# Mutational analysis of a nanobody against a CopG family regulator

The target was a CopG family transcriptional regulator from Planococcus, or possibly one domain of it: MSKIEPKRLNKQPVEWELSELARNTVKHFSEYSERSEEAIVGRLIIGLLEDEDFVDWVRNKKNNKRILKELGLKLNDDL

The starting binder was a 126-residue nanobody (VHH): QVQLQESGGGLVMTGGSLRLSCAVSGRTDSIKIIAWFRQAPGKEREFVSGMLWKVGLSYSADSVKDRFTISRDKTKNTVYLQMNSLKPEDTAVYYCAASLRLDDGFSTSESEYDYWGQGTQVTVSS

Here is the predicted structure of the unmutated complex.
Amino acid sequence: MSKIEPKRLNKQPVEWELSELARNTVKHFSEYSERSEEAIVGRLIIGLLEDEDFVDWVRNKKNNKRILKELGLKLNDDL
Amino acid sequence: QVQLQESGGGLVMTGGSLRLSCAVSGRTDSIKIIAWFRQAPGKEREFVSGMLWKVGLSYSADSVKDRFTISRDKTKNTVYLQMNSLKPEDTAVYYCAASLRLDDGFSTSESEYDYWGQGTQVTVSS
């Protein structure tokens, strides 16, 4: 087996205020799915990158290179 | 289920270019990530480049990010790997793989990919 990659993904705490509904939703979904609240929230947030309007907004920004570099991503043209 | 079939491999001189294709079929609406991996003789399979299937955002291993580009043709359900400035160390069997999951980061581990093609050989000669 190859060397073990770090699992931390450079995780750091964030300071967000979430509604009671949002907090309780992730709490109970964590219980249902047997996944940590952090994993659930992280997965949902990464899902924003599947929003076509958001990606189009990034594509059309004059200075999108900084955004893409911070995300570690490139925009690909469809063939 | 998802089925993947690679093509386009072959022999190319150092500095040359090659484009690999991966035909994707089956339940393609379930795919989250399509990625290319490669395995050189005597080595473990390693991540090369991956793409969010729906929107076309991509990420690549540092060793190839300036030379390889992953793309897709939405109308043909086909993913491509354009390989430029090829080096002998790029010699490997290249595999197309699919994951039906997103995580809180984009996986470069082969264990996160459940569907694999048969592979296509790329040989870069001096």
């Amino acid at each position: 087996m190859s060397k073990i990659e770090p699992k931390r993904l450079n995780k750091q705490p964030v300071e967000w205020e979430l509604s009671e509904l949002a907090r309780n939703t992730v709490k109970h979904f964590s219980e249902y799915s047997e996944r940590s609240e952090e994993a659930i929230v992280g997965r949902l947030i990464i899902g924003l990158l599947e929003d076509e309007d958001f990606v189009d907004w990034v594509r059309n920004k004059k200075n999108n290179k900084r955004i893409l570099k911070e995300l570690g991503l490139k925009l690909n043209d469809d063939l | 289920q998802v089925q993947l079939q690679e093509s386009g491999g072959g022999l190319v001189m150092t500095g040359g270019s090659l484009r690999l294709s991966c035909a994707v079929s089956g339940r393609t609406d379930s795919i989250k990530i399509i990625a290319w991996f490669r395995q050189a003789p005597g080595k473990e399979r390693e991540f090369v480049s991956g793409m969010l299937w729906k929107v076309g955002l991509s990420y690549s291993a540092d060793s190839v990010k300036d030379r390889f580009t992953i793309s897709r043709d939405k109308t043909k359900n086909t993913v491509y790997l354009q390989m430029n400035s090829l080096k002998p160390e790029d010699t490997a069997v290249y595999y197309c793989a699919a994951s039906l999951r997103l995580d809180d980061g984009f996986s470069t581990s082969e264990s996160e990919y459940d569907y694999w093609g048969q592979g296509t050989q790329v040989t870069v000669s001096s």

The site comprised helical target residues between G42 and L71, together with loop residues near both ends of the chain. The nanobody approached it mainly through CDR2 and CDR3, with further contacts from CDR1 and the framework. Residues are numbered sequentially along each chain, not by an antibody scheme.

All structures and binding effects described here were predicted by computation, not measured in a laboratory. Each variant was made from, and compared with, the best design up to that point, called the current lead.

## The three CDRs at the helical face

D104Q neutralized a CDR3 aspartate that formed a salt bridge with target K11 and rested against target G42. Under this mutation, predicted affinity hardly moved, and the starting design remained the lead. Glutamine kept the G42 contact without the salt bridge, suggesting that the charge pair contributed little.

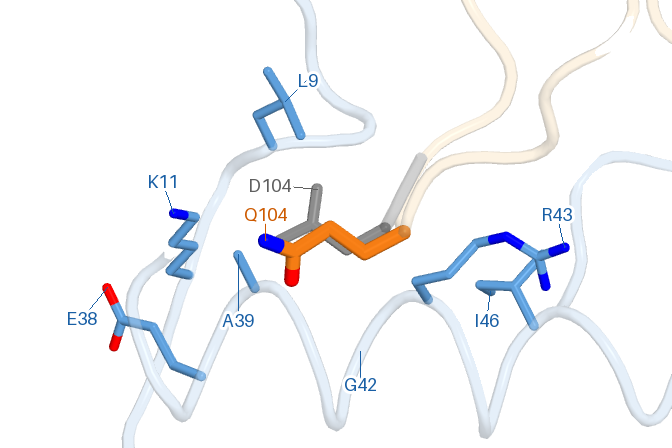
D104Q near target K11, G42 and R43, with the old side chain in gray, the new one in orange and target residues in blue. Dashes in these pictures mark polar contacts in a single prediction; the description keeps to bonds found in a majority of the models.

K32Q replaced the CDR1 lysine that paired with target E50. In terms of predicted binding, the variant was impaired, and it was set aside. It could not be placed reliably on the target, but loss of the positive charge facing E50 was a plausible cause.

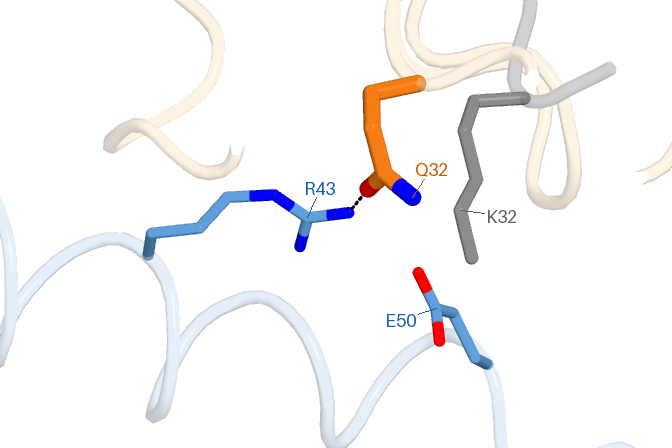
K32Q with target R43 and E50.

V55Y put an aromatic ring in CDR2, where the binder's valine lay against target E50, E52 and V55. The modelled interaction suffered, and the valine stayed. No dependable binding geometry emerged, though tyrosine may have been too bulky for this spot.

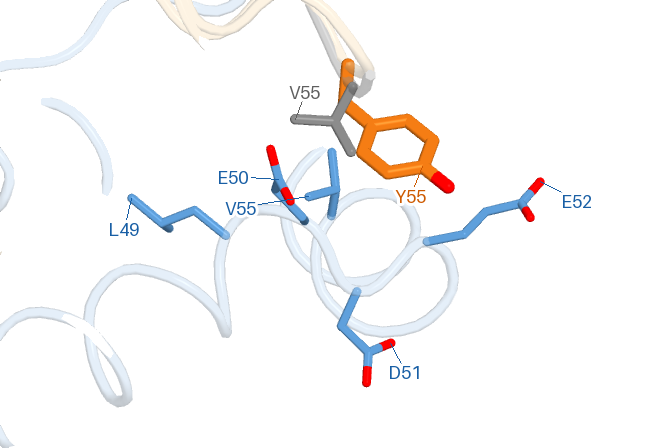
Binder V55Y among target L49, E50, E52 and V55.

L102F enlarged a CDR3 leucine that touched target E50 and hydrogen-bonded through its backbone to target R43. The prediction was a probable wash, and the lead was unchanged. Phenylalanine lay against target I46, L49 and E50, and binder D103 met R43. However, the backbone bond disappeared, and binder Y59, D104 and F106 lost contact with target L73, G42 and I46, respectively. Gains and losses may have cancelled.

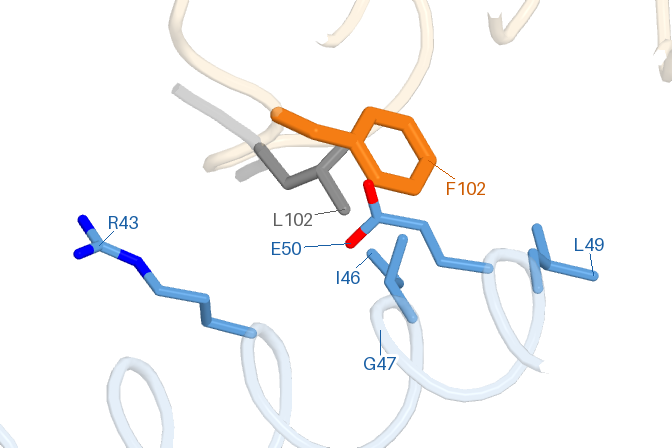
L102F beside target R43, I46, L49 and E50.

D103S removed the CDR3 carboxylate that formed a salt bridge with target R35. Following this mutation, the nanobody was predicted to bind about as strongly as before, so the aspartate stayed. Serine only grazed target R43 and I46, and the backbone bond from binder L102 to R43 was lost. Neither that bond nor the salt bridge appeared essential.

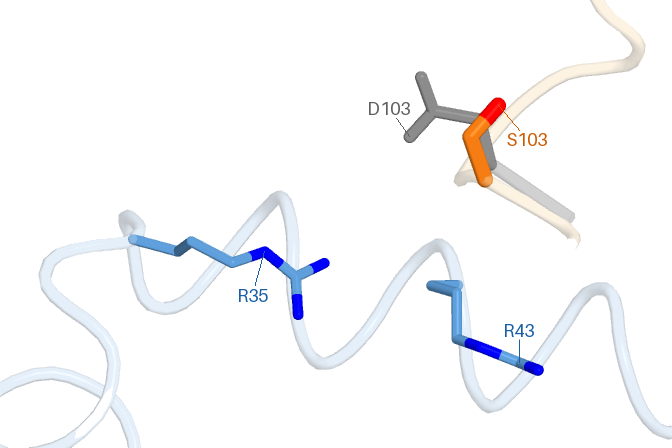
D103S with target R35 and R43.

## CDR2 and the surrounding loops

V55T exchanged a methyl group for a hydroxyl on the binder valine that contacted target E50, E52 and V55. Under this mutation, computed affinity moved upward, and the variant became the current lead. Threonine preserved those contacts and added a hydrogen bond to the backbone of target L49. Being nearly the same shape as valine, it probably gained the bond without disturbing the fit.

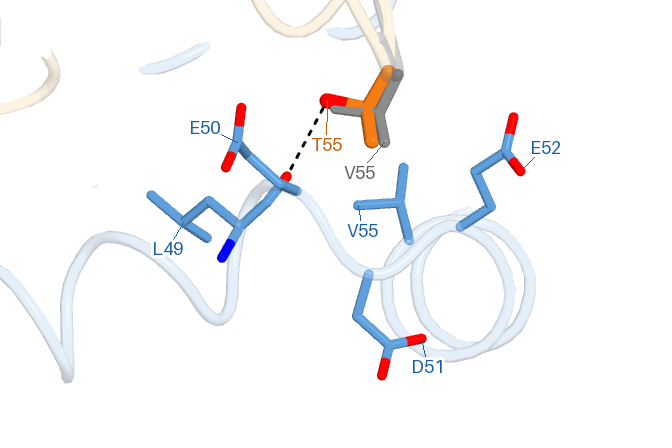
Binder V55T among target L49, E50, E52 and V55.

K32Y/S58L/L102K/T108W altered all three CDRs. Binder K32 had paired with target E50, and binder S58 had hydrogen-bonded to target K74 and N76. In CDR3, L102 had contacted target R43, I46 and E50, and T108 had touched target P6. Predicted binding was severely impaired, and the set was discarded. No reliable pose was obtained. Losing the charge at position 32 may have contributed, as with K32Q, but no single mutation could be blamed.

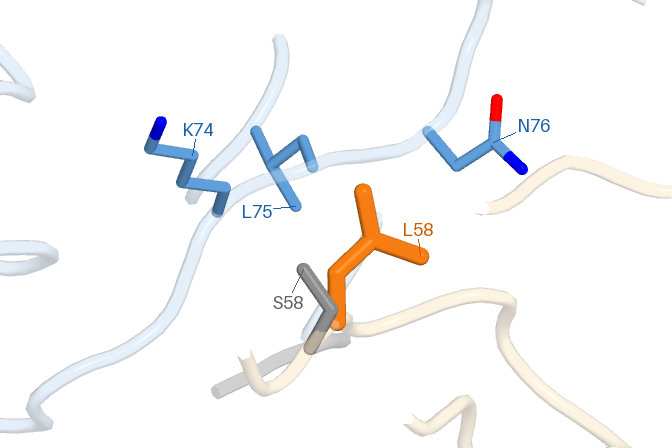
S58L, one of the combined mutations, with target K74, L75 and N76.

T55I replaced the CDR2 threonine that bonded to the target L49 backbone and lay against target E50, E52 and V55. The predicted interaction suffered greatly, and threonine was retained. The new contacts could not be established. Isoleucine lacks the hydroxyl and is larger, so this result, together with V55Y, suggested a tight limit on size.

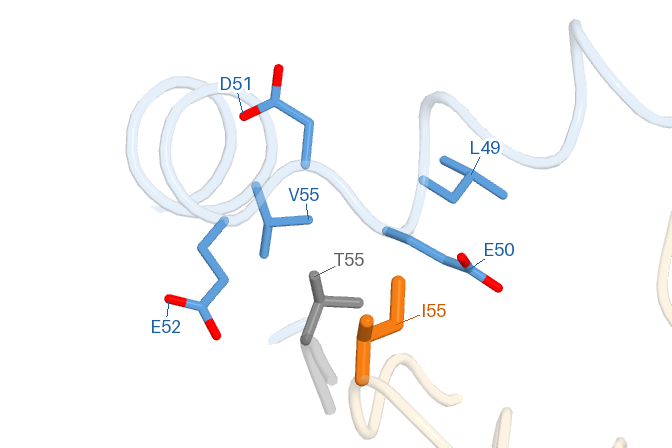
T55I surrounded by target L49, E50, E52 and V55.

L52I moved the branch point of a CDR2 side chain that rested on target L49. The prediction was a probable improvement, and the mutation joined V55T in the current lead. Isoleucine still touched L49. Binder K32 now packed against target E50, binder D103 formed a salt bridge with target R43, and binder D104 reached target I46. Meanwhile, the links from binder L102, D104 and F106 to target R43, K11 and I46, respectively, were lost. The loops may have settled differently, but the local contact did not explain the gain.

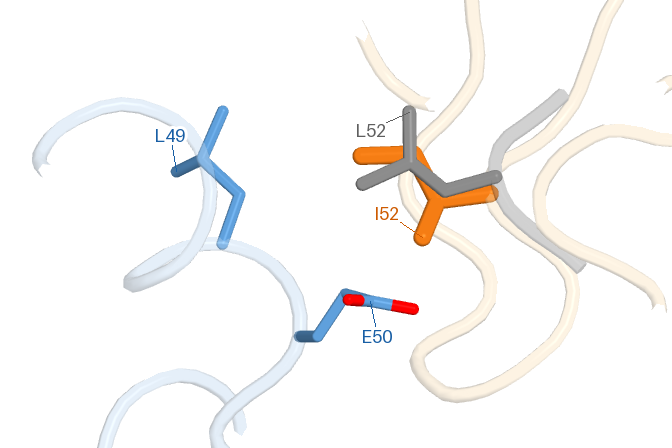
L52I next to target L49 and E50.

## The hydrophobic patch and the target's C-terminal loop

F106Y added a hydroxyl to the CDR3 ring that lay on target L49 and L73. Following this mutation, the nanobody was expected to bind about as strongly as before, and the lead stood. Tyrosine kept the packing and hydrogen-bonded to the backbone of target L71, perhaps only repaying the cost of taking the hydroxyl out of water.

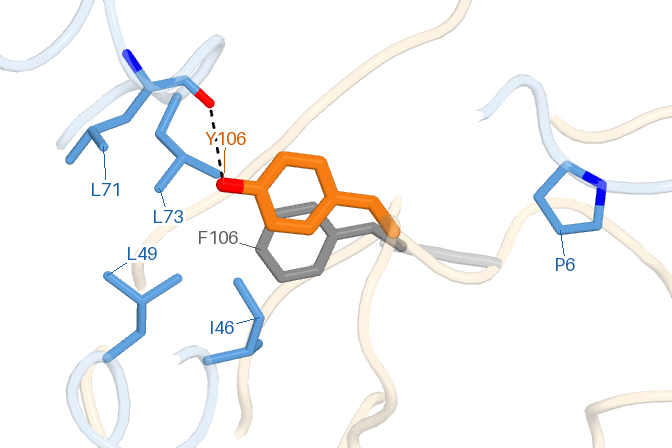
F106Y with target I46, L49, L71 and L73.

S58Y enlarged a CDR2 serine that made a backbone-to-backbone hydrogen bond with target K74 and also bonded to target N76. Under S58Y, predicted affinity rose, and the mutation was carried forward. The backbone pairing survived, while the bond to N76 gave way to packing along target K74, L75 and N76. Broader coverage of this loop probably accounted for the gain.

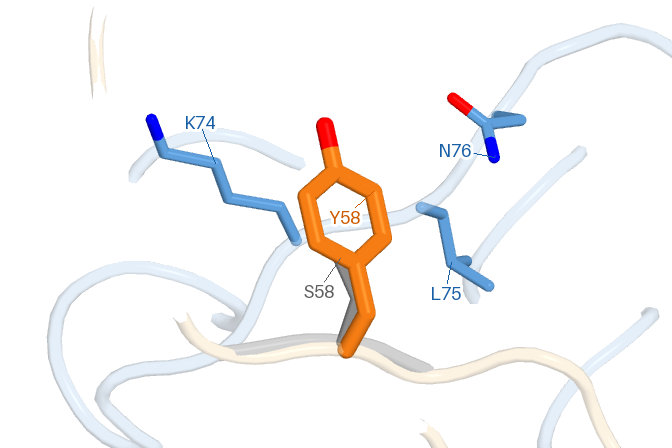
S58Y alongside target K74, L75 and N76.

I52V/K54E/L57W/R101I combined changes in CDR2 and CDR3. Binder I52 had touched target L49, binder K54 had lain against target E50 and E52, and binder L57 had nestled among target L49, V55, L73 and L75. R101 in CDR3 had no consistent partner. Modelled binding was heavily impaired, and none of the mutations was kept. The variant could not be positioned with confidence. Repulsion between binder E54 and the target's glutamates, or crowding by tryptophan, was plausible, but neither effect was isolated.

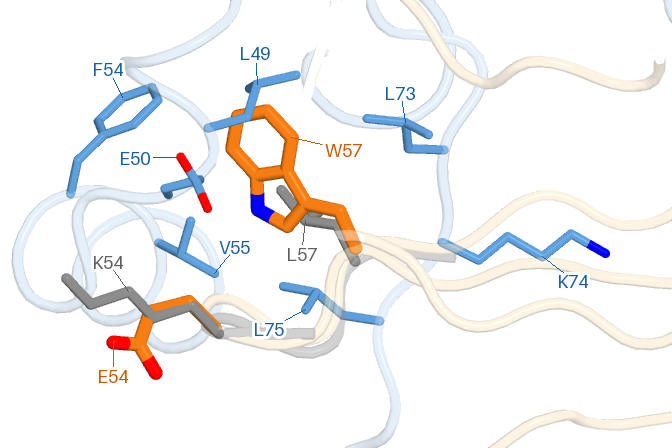
L57W and K54E, laid onto the earlier design's pose, with target L49, E50, V55, L73 and L75.

F106Y was tried again in the lead that now carried Y58, where the CDR3 phenylalanine still contacted target L49 and L73. The computed interaction was essentially unaffected, and phenylalanine stayed. The bond to the target L71 backbone reappeared, and binder D103 and E112 gained salt bridges with target K7. These polar additions seemed to bring little net benefit.

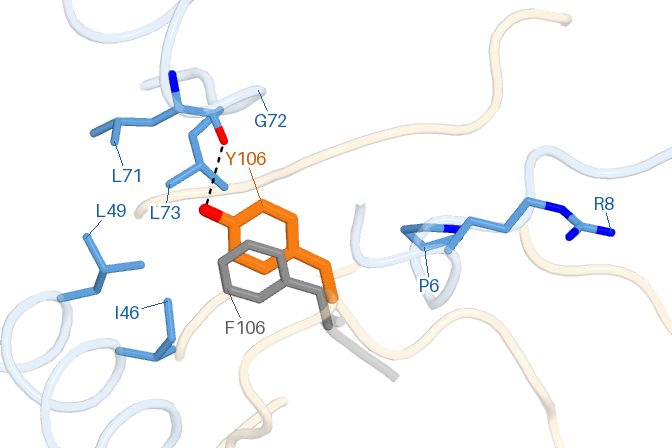
F106Y near target L49, L71, G72 and L73.

G105S gave a side chain to a CDR3 glycine that only brushed target L9. This was predicted to be a wash and was not adopted. Serine was similarly peripheral, while binder D104 gained contact with L9 and binder D103 lost its salt bridge to target R43. The position probably contributed little directly.

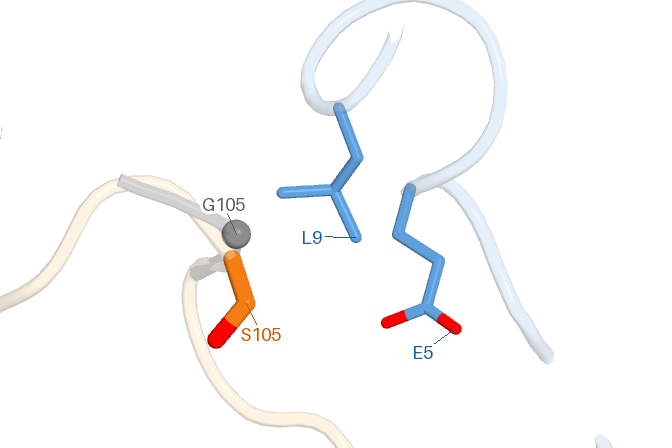
G105S with target E5 and L9.

## CDR2 side chains at the loop and the acidic patch

Y58F removed the hydroxyl from the binder tyrosine that lay along target K74, L75 and N76. Following this mutation, the nanobody was predicted to bind about as strongly as before, and tyrosine remained. Phenylalanine kept the backbone pairing and the packing on K74 and L75, though not on N76, implying that the ring mattered more than its hydroxyl.

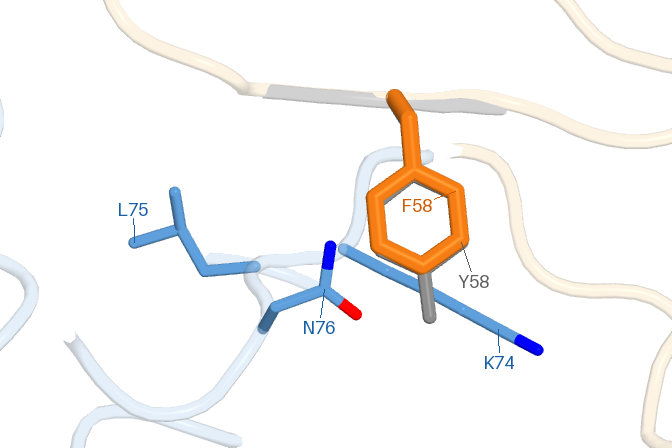
Y58F beside target K74, L75 and N76.

Y58T put a small polar residue in place of the same ring over target K74 to N76. Under this mutation, modelled affinity moved downward, and the variant was dropped. Threonine kept the backbone pairing and added a hydrogen bond to the K74 backbone, but the ring's packing vanished and binder K54 lost contact with target E50. A hydrogen bond apparently could not substitute for the aromatic surface.

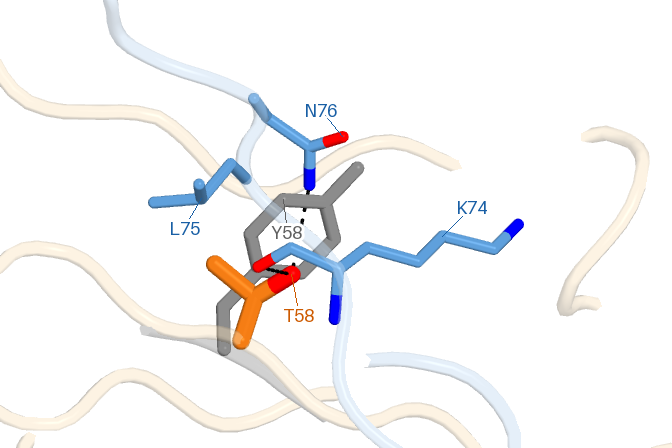
Y58T with target K74, L75 and N76.

K54H replaced the CDR2 lysine that rested against target E50 and E52. Predicted binding was impaired, so lysine was kept. Histidine made only glancing contact with these glutamates. Shorter and mostly uncharged at neutral pH, it was probably a poorer match for the acidic surface.

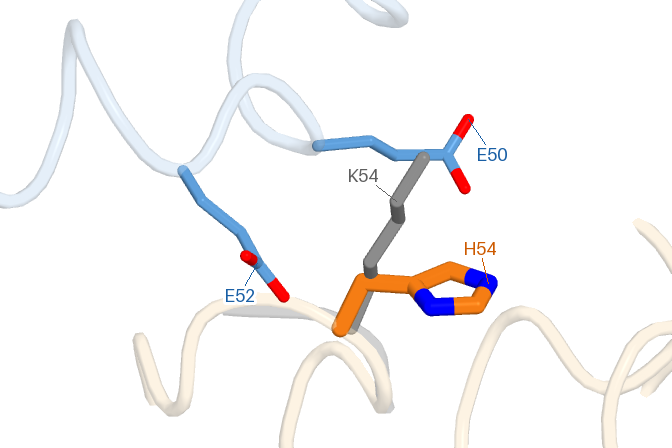
K54H facing target E50 and E52.

## CDR3 and CDR1

F106W enlarged the CDR3 ring that sat on target L49 and L73. The predicted interaction was largely unaffected, and the lead did not change. Tryptophan kept those contacts, reached target K7 and I46, and bonded to the target L71 backbone. The position seemed to accept a larger aromatic residue without rewarding it.

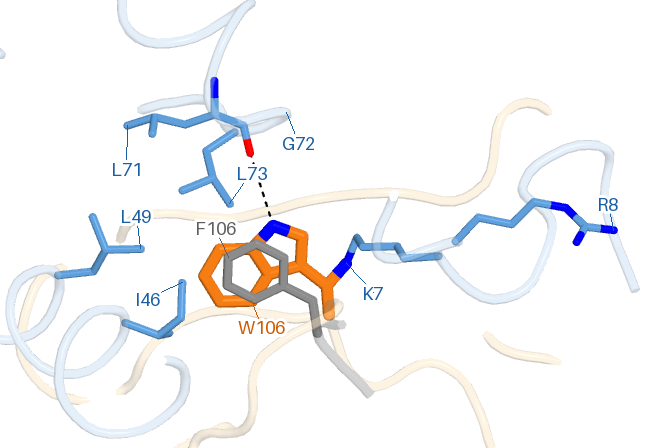
F106W among target K7, I46, L49, L71 and L73.

S30T/K32R/F106Y/E110P altered CDR1 and CDR3 together. Binder K32 had packed against target E50 and formed a salt bridge with it, and binder F106 had touched target L49 and L73. Binder S30 and E110 had no persistent target contact. The prediction was a probable improvement, and the variant became the current lead.

Arginine preserved the interactions with E50, tyrosine added its bond to the target L71 backbone, and the binder's framework K74 gained packing on target L79. Binder T30 and P110 still lacked steady partners. Because F106Y alone had been neutral, the gain probably involved the other mutations or their combination. Arginine might pair better with glutamate, or proline might stiffen CDR3, but the contacts did not settle the matter.

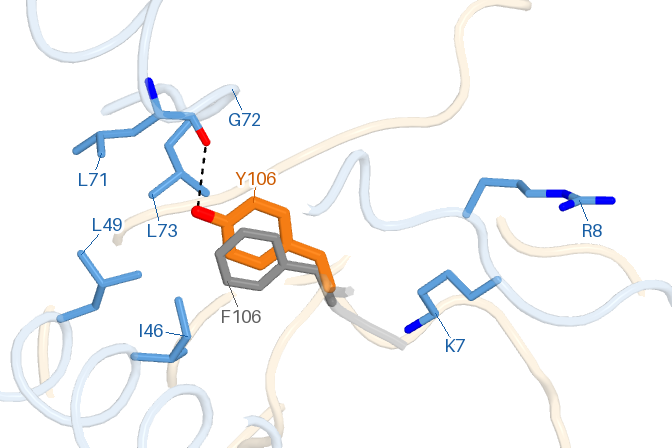
F106Y, one of the combined mutations, with target K7, L49, L71 and L73.

## The interface as a whole

The best design overall carried S30T/K32R/L52I/V55T/S58Y/F106Y/E110P: QVQLQESGGGLVMTGGSLRLSCAVSGRTDTIRIIAWFRQAPGKEREFVSGMIWKTGLYYSADSVKDRFTISRDKTKNTVYLQMNSLKPEDTAVYYCAASLRLDDGYSTSPSEYDYWGQGTQVTVSS

It was predicted to bind far better than the starting nanobody, although confidence in its modelled interface was only moderate.

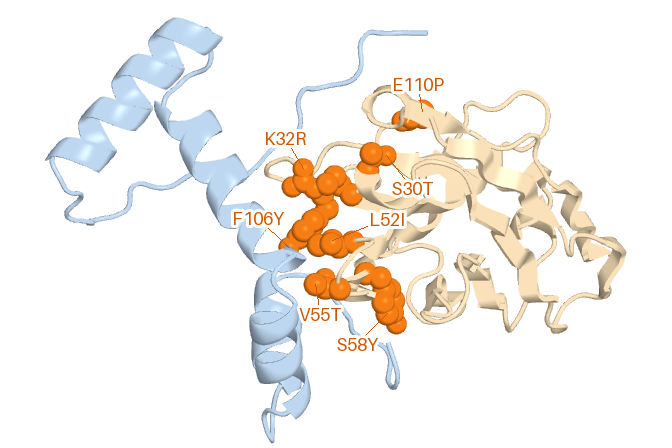
The final complex, with the target in pale blue, the binder in pale orange and side chains that differ from the start as orange spheres.

The predictions favored an interface carried mainly by CDR2. Binder position 55 was best served by threonine, small enough to fit and able to bond to the target L49 backbone. Isoleucine was preferred to leucine at position 52, and an aromatic ring at position 58 suited the target loop around K74 and L75. Binder L57, never varied alone, lay on the hydrophobic patch around target L49 and L73. So did position 106, where phenylalanine, tyrosine and tryptophan performed alike. Near target E50, the predictions favored long, positively charged side chains: lysine or arginine at binder position 32, and lysine at 54.

They disfavored residues larger than valine or threonine at binder position 55, small polar residues at 58, and loss of positive charge at 32 or 54. Both combinations that removed one of these charges while changing other contact residues fared very poorly. Single mutations at CDR3 positions 102 to 106 made little predicted difference, even when salt bridges or hydrogen bonds came and went, so an added contact there was not by itself a reason to expect tighter binding.